The target was a thioredoxin-like fold domain-containing protein.

Target sequence: MSSRRIEIFSAGCRLCQETINLVRDLACPSCNVSVLDMNDARIAERAKKLGVKSVPAVAIDGKLAGCCDGRGPDAETLKTAGLGQPL

Starting binder sequence: NELAIWLLAVDYRTFKNEFESMSKKEALEEIRNLEKRDRRIARKYEKLGEKDQAFVAKQVLQMLKEFRRRIKSQ

This is the structural model for those sequences.
């Protein structure tokens, strides 16, 4: 069965929590959402390889959801990247 | 080390973005909360012998102190 892999890179700050809430509100049953803690060295290495510049950052199926000015992605960016769309 | 330096740059950008999006009062309160969190992280990693992660947590505390100073001078 197909699923959409959603990864949220978080430092535990207020903006990070807001993005986690937004993603969970938009996620559908076929979305597999993981909150990844940047304090973990393995998580930080993955974020570095993906080109994360600041957190919160969201990757959908291994690709960063493109976003603006170093802020986390908004609802429209996430929907355009496929979040919440049925598979 | 390279990962630690990269991570501090990410932290700086992250804090700058966050504090610019809130009032002076809210930013100072968030800085206090983040300082408490990073003191706990530093103690944790010191106990584990993880010197690199403890160093990063301590550098974040210095970064937060500078943000607090700048915000208070506004």
């Amino acid at each position: 069965m197909s699923s959409r892999r959603i990864e949220i890179f978080s430092a535990g700050c207020r903006l990070c929590q807001e993005t986690i809430n937004l993603v969970r509100d938009l996620a559908c049953p076929s979305c597999n959402v993981s909150v990844l803690d940047m304090n973990d060295a393995r998580i930080a290495e993955r974020a570095k390889k993906l080109g994360v510049k600041s957190v919160p950052a969201v990757a959908i199926d291994g690709k960063l959801a493109g976003c603006c000015d170093g802020r986390g992605p908004d609802a429209e960016t996430l929907k355009t990247a496929g979040l919440g769309q049925p598979l | 080390n390279e990962l630690a330096i990269w991570l501090l740059a990410v932290d700086y950008r992250t804090f700058k973005n966050e504090f610019e999006s809130m009032s002076k009062k809210e930013a100072l309160e968030e800085i206090r909360n983040l300082e408490k969190r990073d003191r706990r992280i530093a103690r944790k990693y010191e106990k584990l012998g993880e010197k690199d992660q403890a160093f990063v947590a301590k550098q974040v505390l210095q970064m937060l102190k500078e943000f607090r100073r700048r915000i208070k001078s506004q």

All structures and effects on binding described here were computed predictions, not measurements.

## Round 1: positions 2 and 18

Two changes were made in the binder's first helix: glutamate 2 to aspartate and glutamate 18 to leucine. Glu2 had formed a salt bridge with target Lys48, while Glu18 had rested against target Cys13 and Leu15 and hydrogen-bonded to the backbone of Arg14 and Leu15.

The predicted effect was strongly unfavorable for binding, and the starting design remained the incumbent. The variant could not be placed reliably on the target, and neither change could be blamed individually.

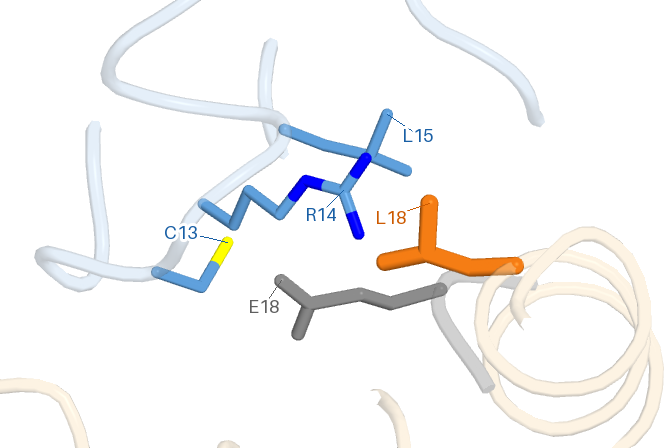
Glutamate 18 to leucine, overlaid on the earlier pose, with the old side chain gray, the new one orange, and target Cys13, Arg14 and Leu15 blue. The close-ups each come from a single predicted structure, whose polar contacts are dashed; the discussion ignores those that don't recur across predictions.

## Round 2: position 37

In the binder's second helix, the change was arginine 37 to tryptophan. The arginine had hydrogen-bonded to the backbone of target Ala11 and lain against Gly12.

The expected effect on affinity was severely detrimental, and the incumbent stood. No dependable binding arrangement emerged. A rigid ring was probably a poor substitute for a long, flexible hydrogen-bond donor beside this target loop.

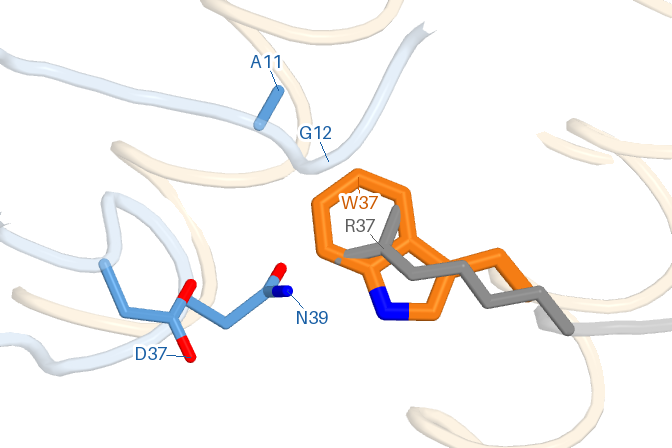
Arginine 37 to tryptophan, overlaid on the earlier pose, near target Ala11, Gly12, Asp37 and Asn39.

## Round 3: position 22

Methionine 22 to glutamate altered a binder loop residue that had only grazed target Arg14.

Swapped into the incumbent, the change greatly impaired modelled binding and was discarded. An acid near an arginine might have seemed complementary, but the binder's placement became uncertain, and the slight original contact did not explain so large a loss.

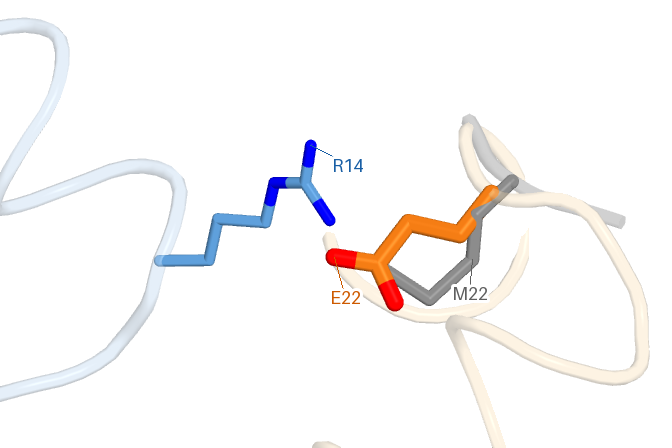
Methionine 22 to glutamate, beside target Arg14.

## Round 4: positions 2 and 14

Glutamate 2 to glutamine was combined with threonine 14 to lysine in the first helix. Glu2 had paired with target Lys48, and Thr14 had sat against target Val55, hydrogen-bonding to its backbone.

In the prediction, the pair seemed highly unfavorable to binding, and neither change was kept. No trustworthy complex was obtained. Loss of the charge at position 2, crowding at position 14, or both could have been responsible.

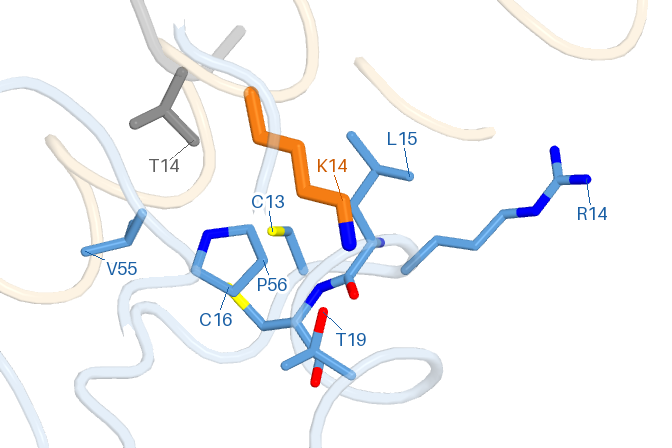
Threonine 14 to lysine, overlaid on the earlier pose, among target residues including Cys13, Cys16, Val55 and Pro56.

## Round 5: positions 18 and 37

Glutamate 18 to leucine was tried with arginine 37 to tyrosine. Both original residues had hydrogen-bonded to the target's backbone, Glu18 at Arg14 and Leu15, and Arg37 at Ala11.

With these changes introduced, the computed verdict was severe impairment of binding, and the incumbent stayed. The variant found no convincing position on the target. As in round 2, an aromatic ring had replaced Arg37, although here its effect could not be separated from the leucine's.

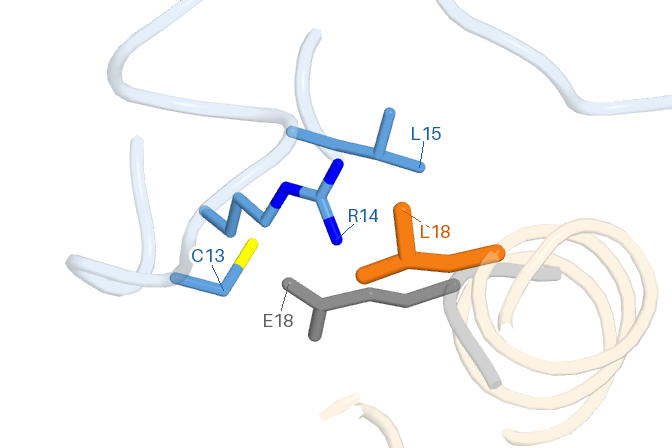
Glutamate 18 to leucine, overlaid on the earlier pose, beside target Cys13, Arg14 and Leu15.

## Round 6: positions 3 and 30

Leucine 3 to phenylalanine in the first helix accompanied glutamate 30 to leucine in the second. Leu3 had leaned on Ala44 and Glu45 of a target helix, while Glu30 had brushed target Cys13 and Arg14.

Under these changes, predicted affinity went down sharply, and both were dropped. The complex was too uncertain to interpret. Added bulk at position 3 and the loss of an acid near target Arg14 were both possible causes.

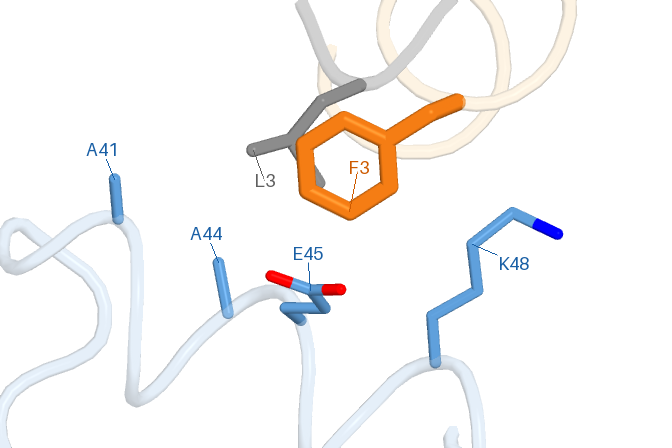
Leucine 3 to phenylalanine, with target Ala41, Ala44, Glu45 and Lys48.

## Round 7: position 11

Aspartate 11 to methionine replaced a first-helix residue that had made no consistent contact with the target.

The predicted effect was favorable for binding, and the variant became the incumbent. Met11 settled against target Ala11. Elsewhere, binder Leu7 gained contact with target Met38, and binder Arg37 formed a salt bridge with target Asp37. A flexible nonpolar chain probably suited the alanine's methyl group better than a short acid, which is costly to remove from water.

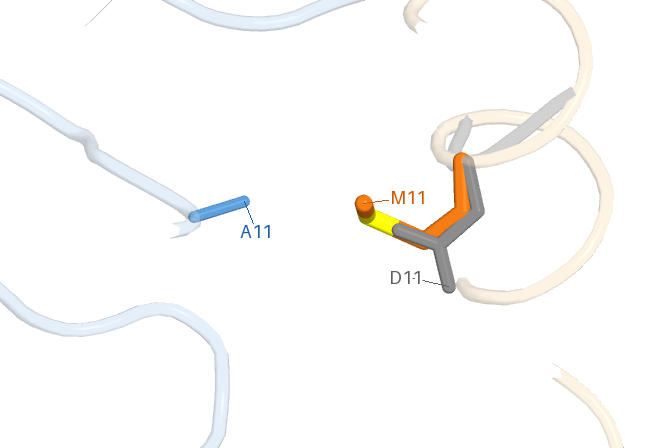
Aspartate 11 to methionine, beside target Ala11.

## Round 8: position 6

The next change was tryptophan 6 to aspartate. From the first helix, the tryptophan had spread across target Met38, Ala44, Ala47, Lys48 and Val52.

The expected effect on affinity was detrimental, so Trp6 stayed. Asp6 touched only target Lys48, with which it formed a salt bridge. That charge pair apparently could not repay the loss of broad nonpolar packing.

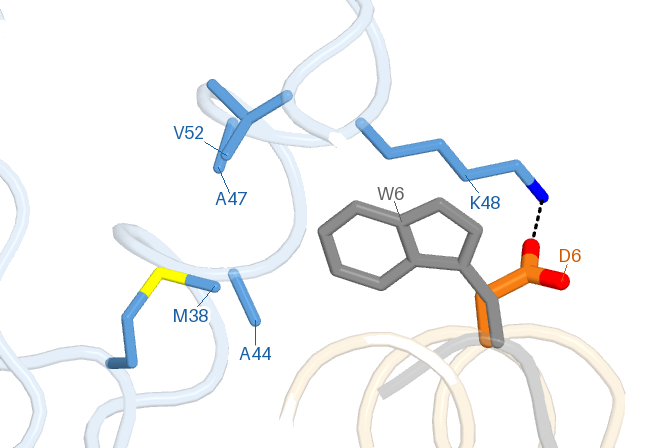
Tryptophan 6 to aspartate, with target Met38, Ala44, Ala47, Lys48 and Val52.

## Round 9: positions 18 and 72

Glutamate 18 to leucine was paired with lysine 72 to arginine. Glu18 had still touched target Cys13 and Leu15 and bonded to the backbone of Arg14 and Leu15. Lys72, in the third helix, had lacked any lasting target contact.

Swapped into the incumbent, the pair boosted modelled binding, and both changes were carried forward. Leu18 gave up the hydrogen bonds and lay against target Cys13, while Arg72 remained unengaged. The leucine was thus the likelier contributor, though it was never tested alone. Its different fortunes in rounds 1 and 5 might have reflected its partner changes there or the absence of Met11.

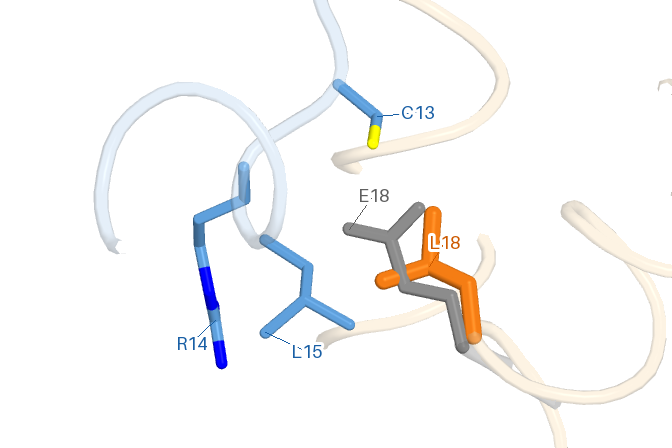
Glutamate 18 to leucine, with target Cys13, Arg14 and Leu15.

## Round 10: position 53

Glutamine 53 to isoleucine altered a third-helix residue that had lightly touched target Asn39, Asp40 and Ala41.

Placed in the incumbent, the change seemed unfavorable to predicted binding and was set aside. Ile53 only skimmed target Asn39, and binder Tyr45 lost its hydrogen bond to that residue's backbone. The branched nonpolar chain may have fitted this polar edge poorly.

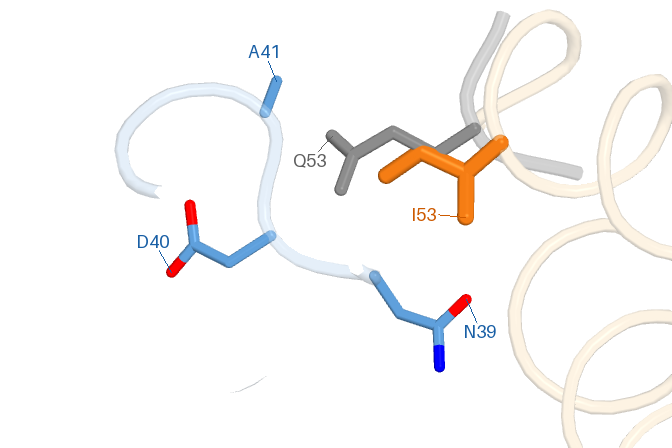
Glutamine 53 to isoleucine, near target Asn39, Asp40 and Ala41.

## Round 11: position 6

Tryptophan 6 to phenylalanine revisited the binder residue that had covered target Met38, Ala44, Ala47, Lys48 and Val52.

With phenylalanine introduced, the computed verdict for binding was essentially no change, and the incumbent kept Trp6. Phe6 retained target Ala47, Lys48 and Val52 but no longer reached Met38 or Ala44. Unlike aspartate, the smaller ring apparently preserved enough nonpolar contact.

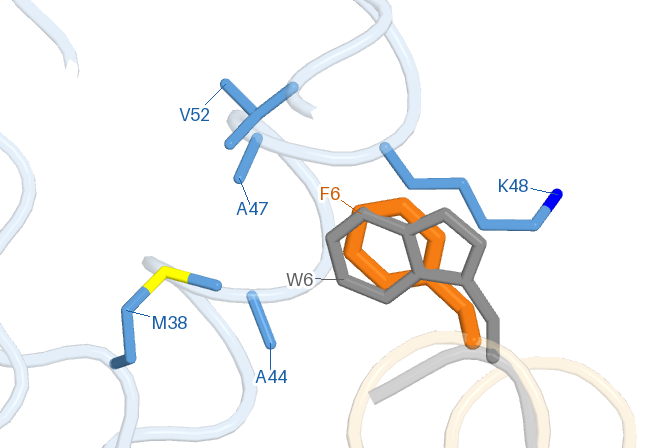
Tryptophan 6 to phenylalanine, with target Met38, Ala44, Ala47, Lys48 and Val52.

## Round 12: position 3

Leucine 3 to methionine changed a first-helix residue that had rested on target Ala41, Ala44 and Glu45.

Under this change, predicted affinity held about steady, and Leu3 was retained. Met3 touched target Ala44, Glu45 and Lys48, while binder Leu7 lost contact with target Met38. The target helix seemed to accept either nonpolar chain.

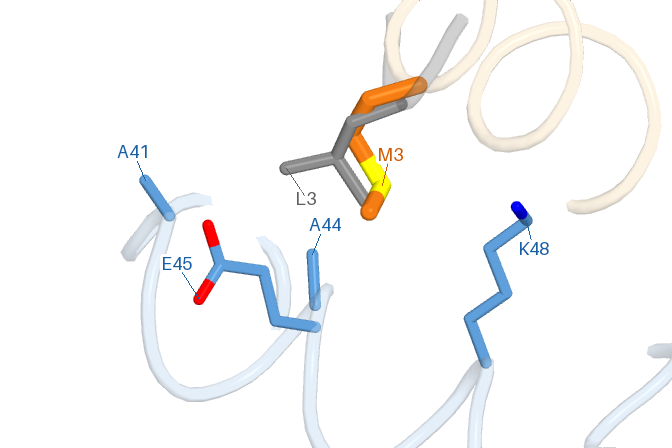
Leucine 3 to methionine, with target Ala41, Ala44, Glu45 and Lys48.

## Round 13: position 37

The change was arginine 37 to threonine. The binder's arginine had bonded to the backbone of target Ala11, lain against Gly12 and paired with the target's Asp37.

The predicted effect was unfavorable for binding, and arginine stayed. Thr37 made no persistent target contact, and binder Leu7 parted from target Met38. Threonine was probably too short to reach the loop, while the earlier aromatic variants suggested that size alone was insufficient.

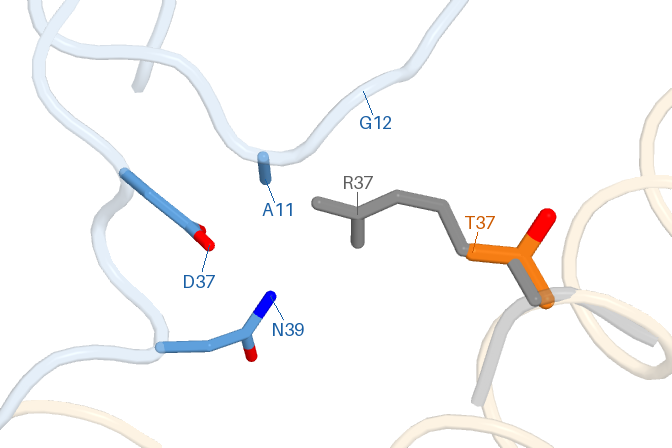
Arginine 37 to threonine, near target Ala11, Gly12, Asp37 and Asn39.

## Round 14: position 53

Glutamine 53 to leucine returned to the binder residue that had grazed target Asn39, Asp40 and Ala41.

The expected effect on affinity was detrimental, and Gln53 remained. Yet Leu53 packed against target Ala41, and binder Asn17 gained a hydrogen bond to the backbone of target Gly70, so the contacts did not explain the loss. Together with round 10, it hinted at a preference for a polar side chain here.

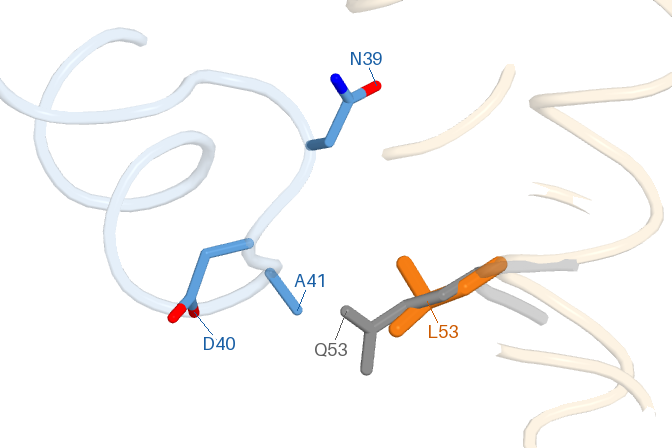
Glutamine 53 to leucine, near target Asn39, Asp40 and Ala41.

## Round 15: position 38

Aspartate 38 to tyrosine replaced a second-helix residue that had not engaged the target consistently.

Swapped into the incumbent, the change boosted predicted binding and was adopted. Tyr38 hydrogen-bonded to the backbone of target Ala11 and to Asn39, against which it also packed. Binder Leu7 gained contact with target Ala44, although binder Arg37 lost its bonds to target Ala11 and Asp37. The hydroxyl-tipped ring probably compensated by bridging two target loops beyond the aspartate's reach.

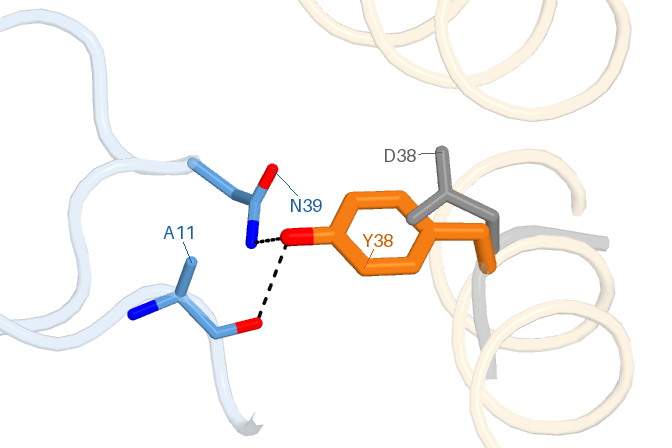
Aspartate 38 to tyrosine, with target Ala11 and Asn39.

## Round 16: position 14

Threonine 14 to methionine altered the first-helix residue that had touched target Val55 and hydrogen-bonded to its backbone.

Placed in the incumbent, methionine seemed unfavorable to modelled binding and was not kept. Met14 touched target Cys13 and Val55, and binder Trp6 and Val10 gained contact with target Val52 and Val55, respectively. However, the backbone hydrogen bond vanished, and binder Leu7 left target Ala44. Extra packing apparently could not replace a small, well-placed hydroxyl, a reading consistent with round 4.

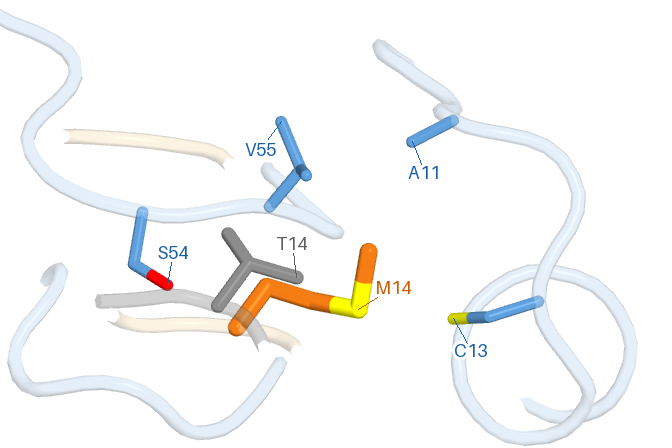
Threonine 14 to methionine, with target Ala11, Cys13, Ser54 and Val55.

## What the predictions favored

The best design combined aspartate 11 to methionine, glutamate 18 to leucine, aspartate 38 to tyrosine and lysine 72 to arginine. It was predicted to bind far better than the starting design, with a confidently modelled interface.

Final binder sequence: NELAIWLLAVMYRTFKNLFESMSKKEALEEIRNLEKRYRRIARKYEKLGEKDQAFVAKQVLQMLKEFRRRIRSQ

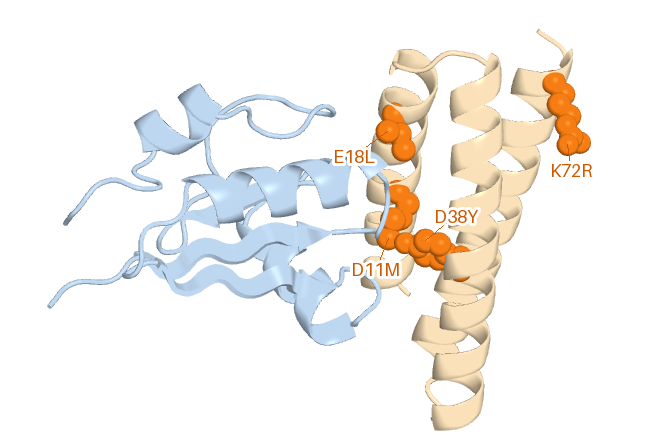
The whole final complex, with the target pale blue, the binder pale orange and the side chains that differ from the start as orange spheres.

The binder's first helix carried much of the interface. There the predictions favored leucine or methionine at position 3 and an aromatic ring at 6 against the target helix around Ala44 and Lys48, methionine at 11 against target Ala11, and threonine at 14 for the backbone of target Val55. Leucine at 18, beside target Cys13, was favored only in company with Met11 and Arg72.

On the second helix, they favored long side chains able to hydrogen-bond to the target's loops: Arg37, which in the final complex bonded to the backbone of target Gly12, and Tyr38, which linked target Ala11 and Asn39. Binder Tyr45 also held Asn39, while binder Met22 and Glu30 engaged target Arg14.

The predictions argued against acids at binder positions 6 and 22, a long side chain at 14, a short or aromatic one at 37, and leucine or isoleucine in place of Gln53. The clearest predicted gains came from replacing idle aspartates with uncharged side chains long enough to reach the target.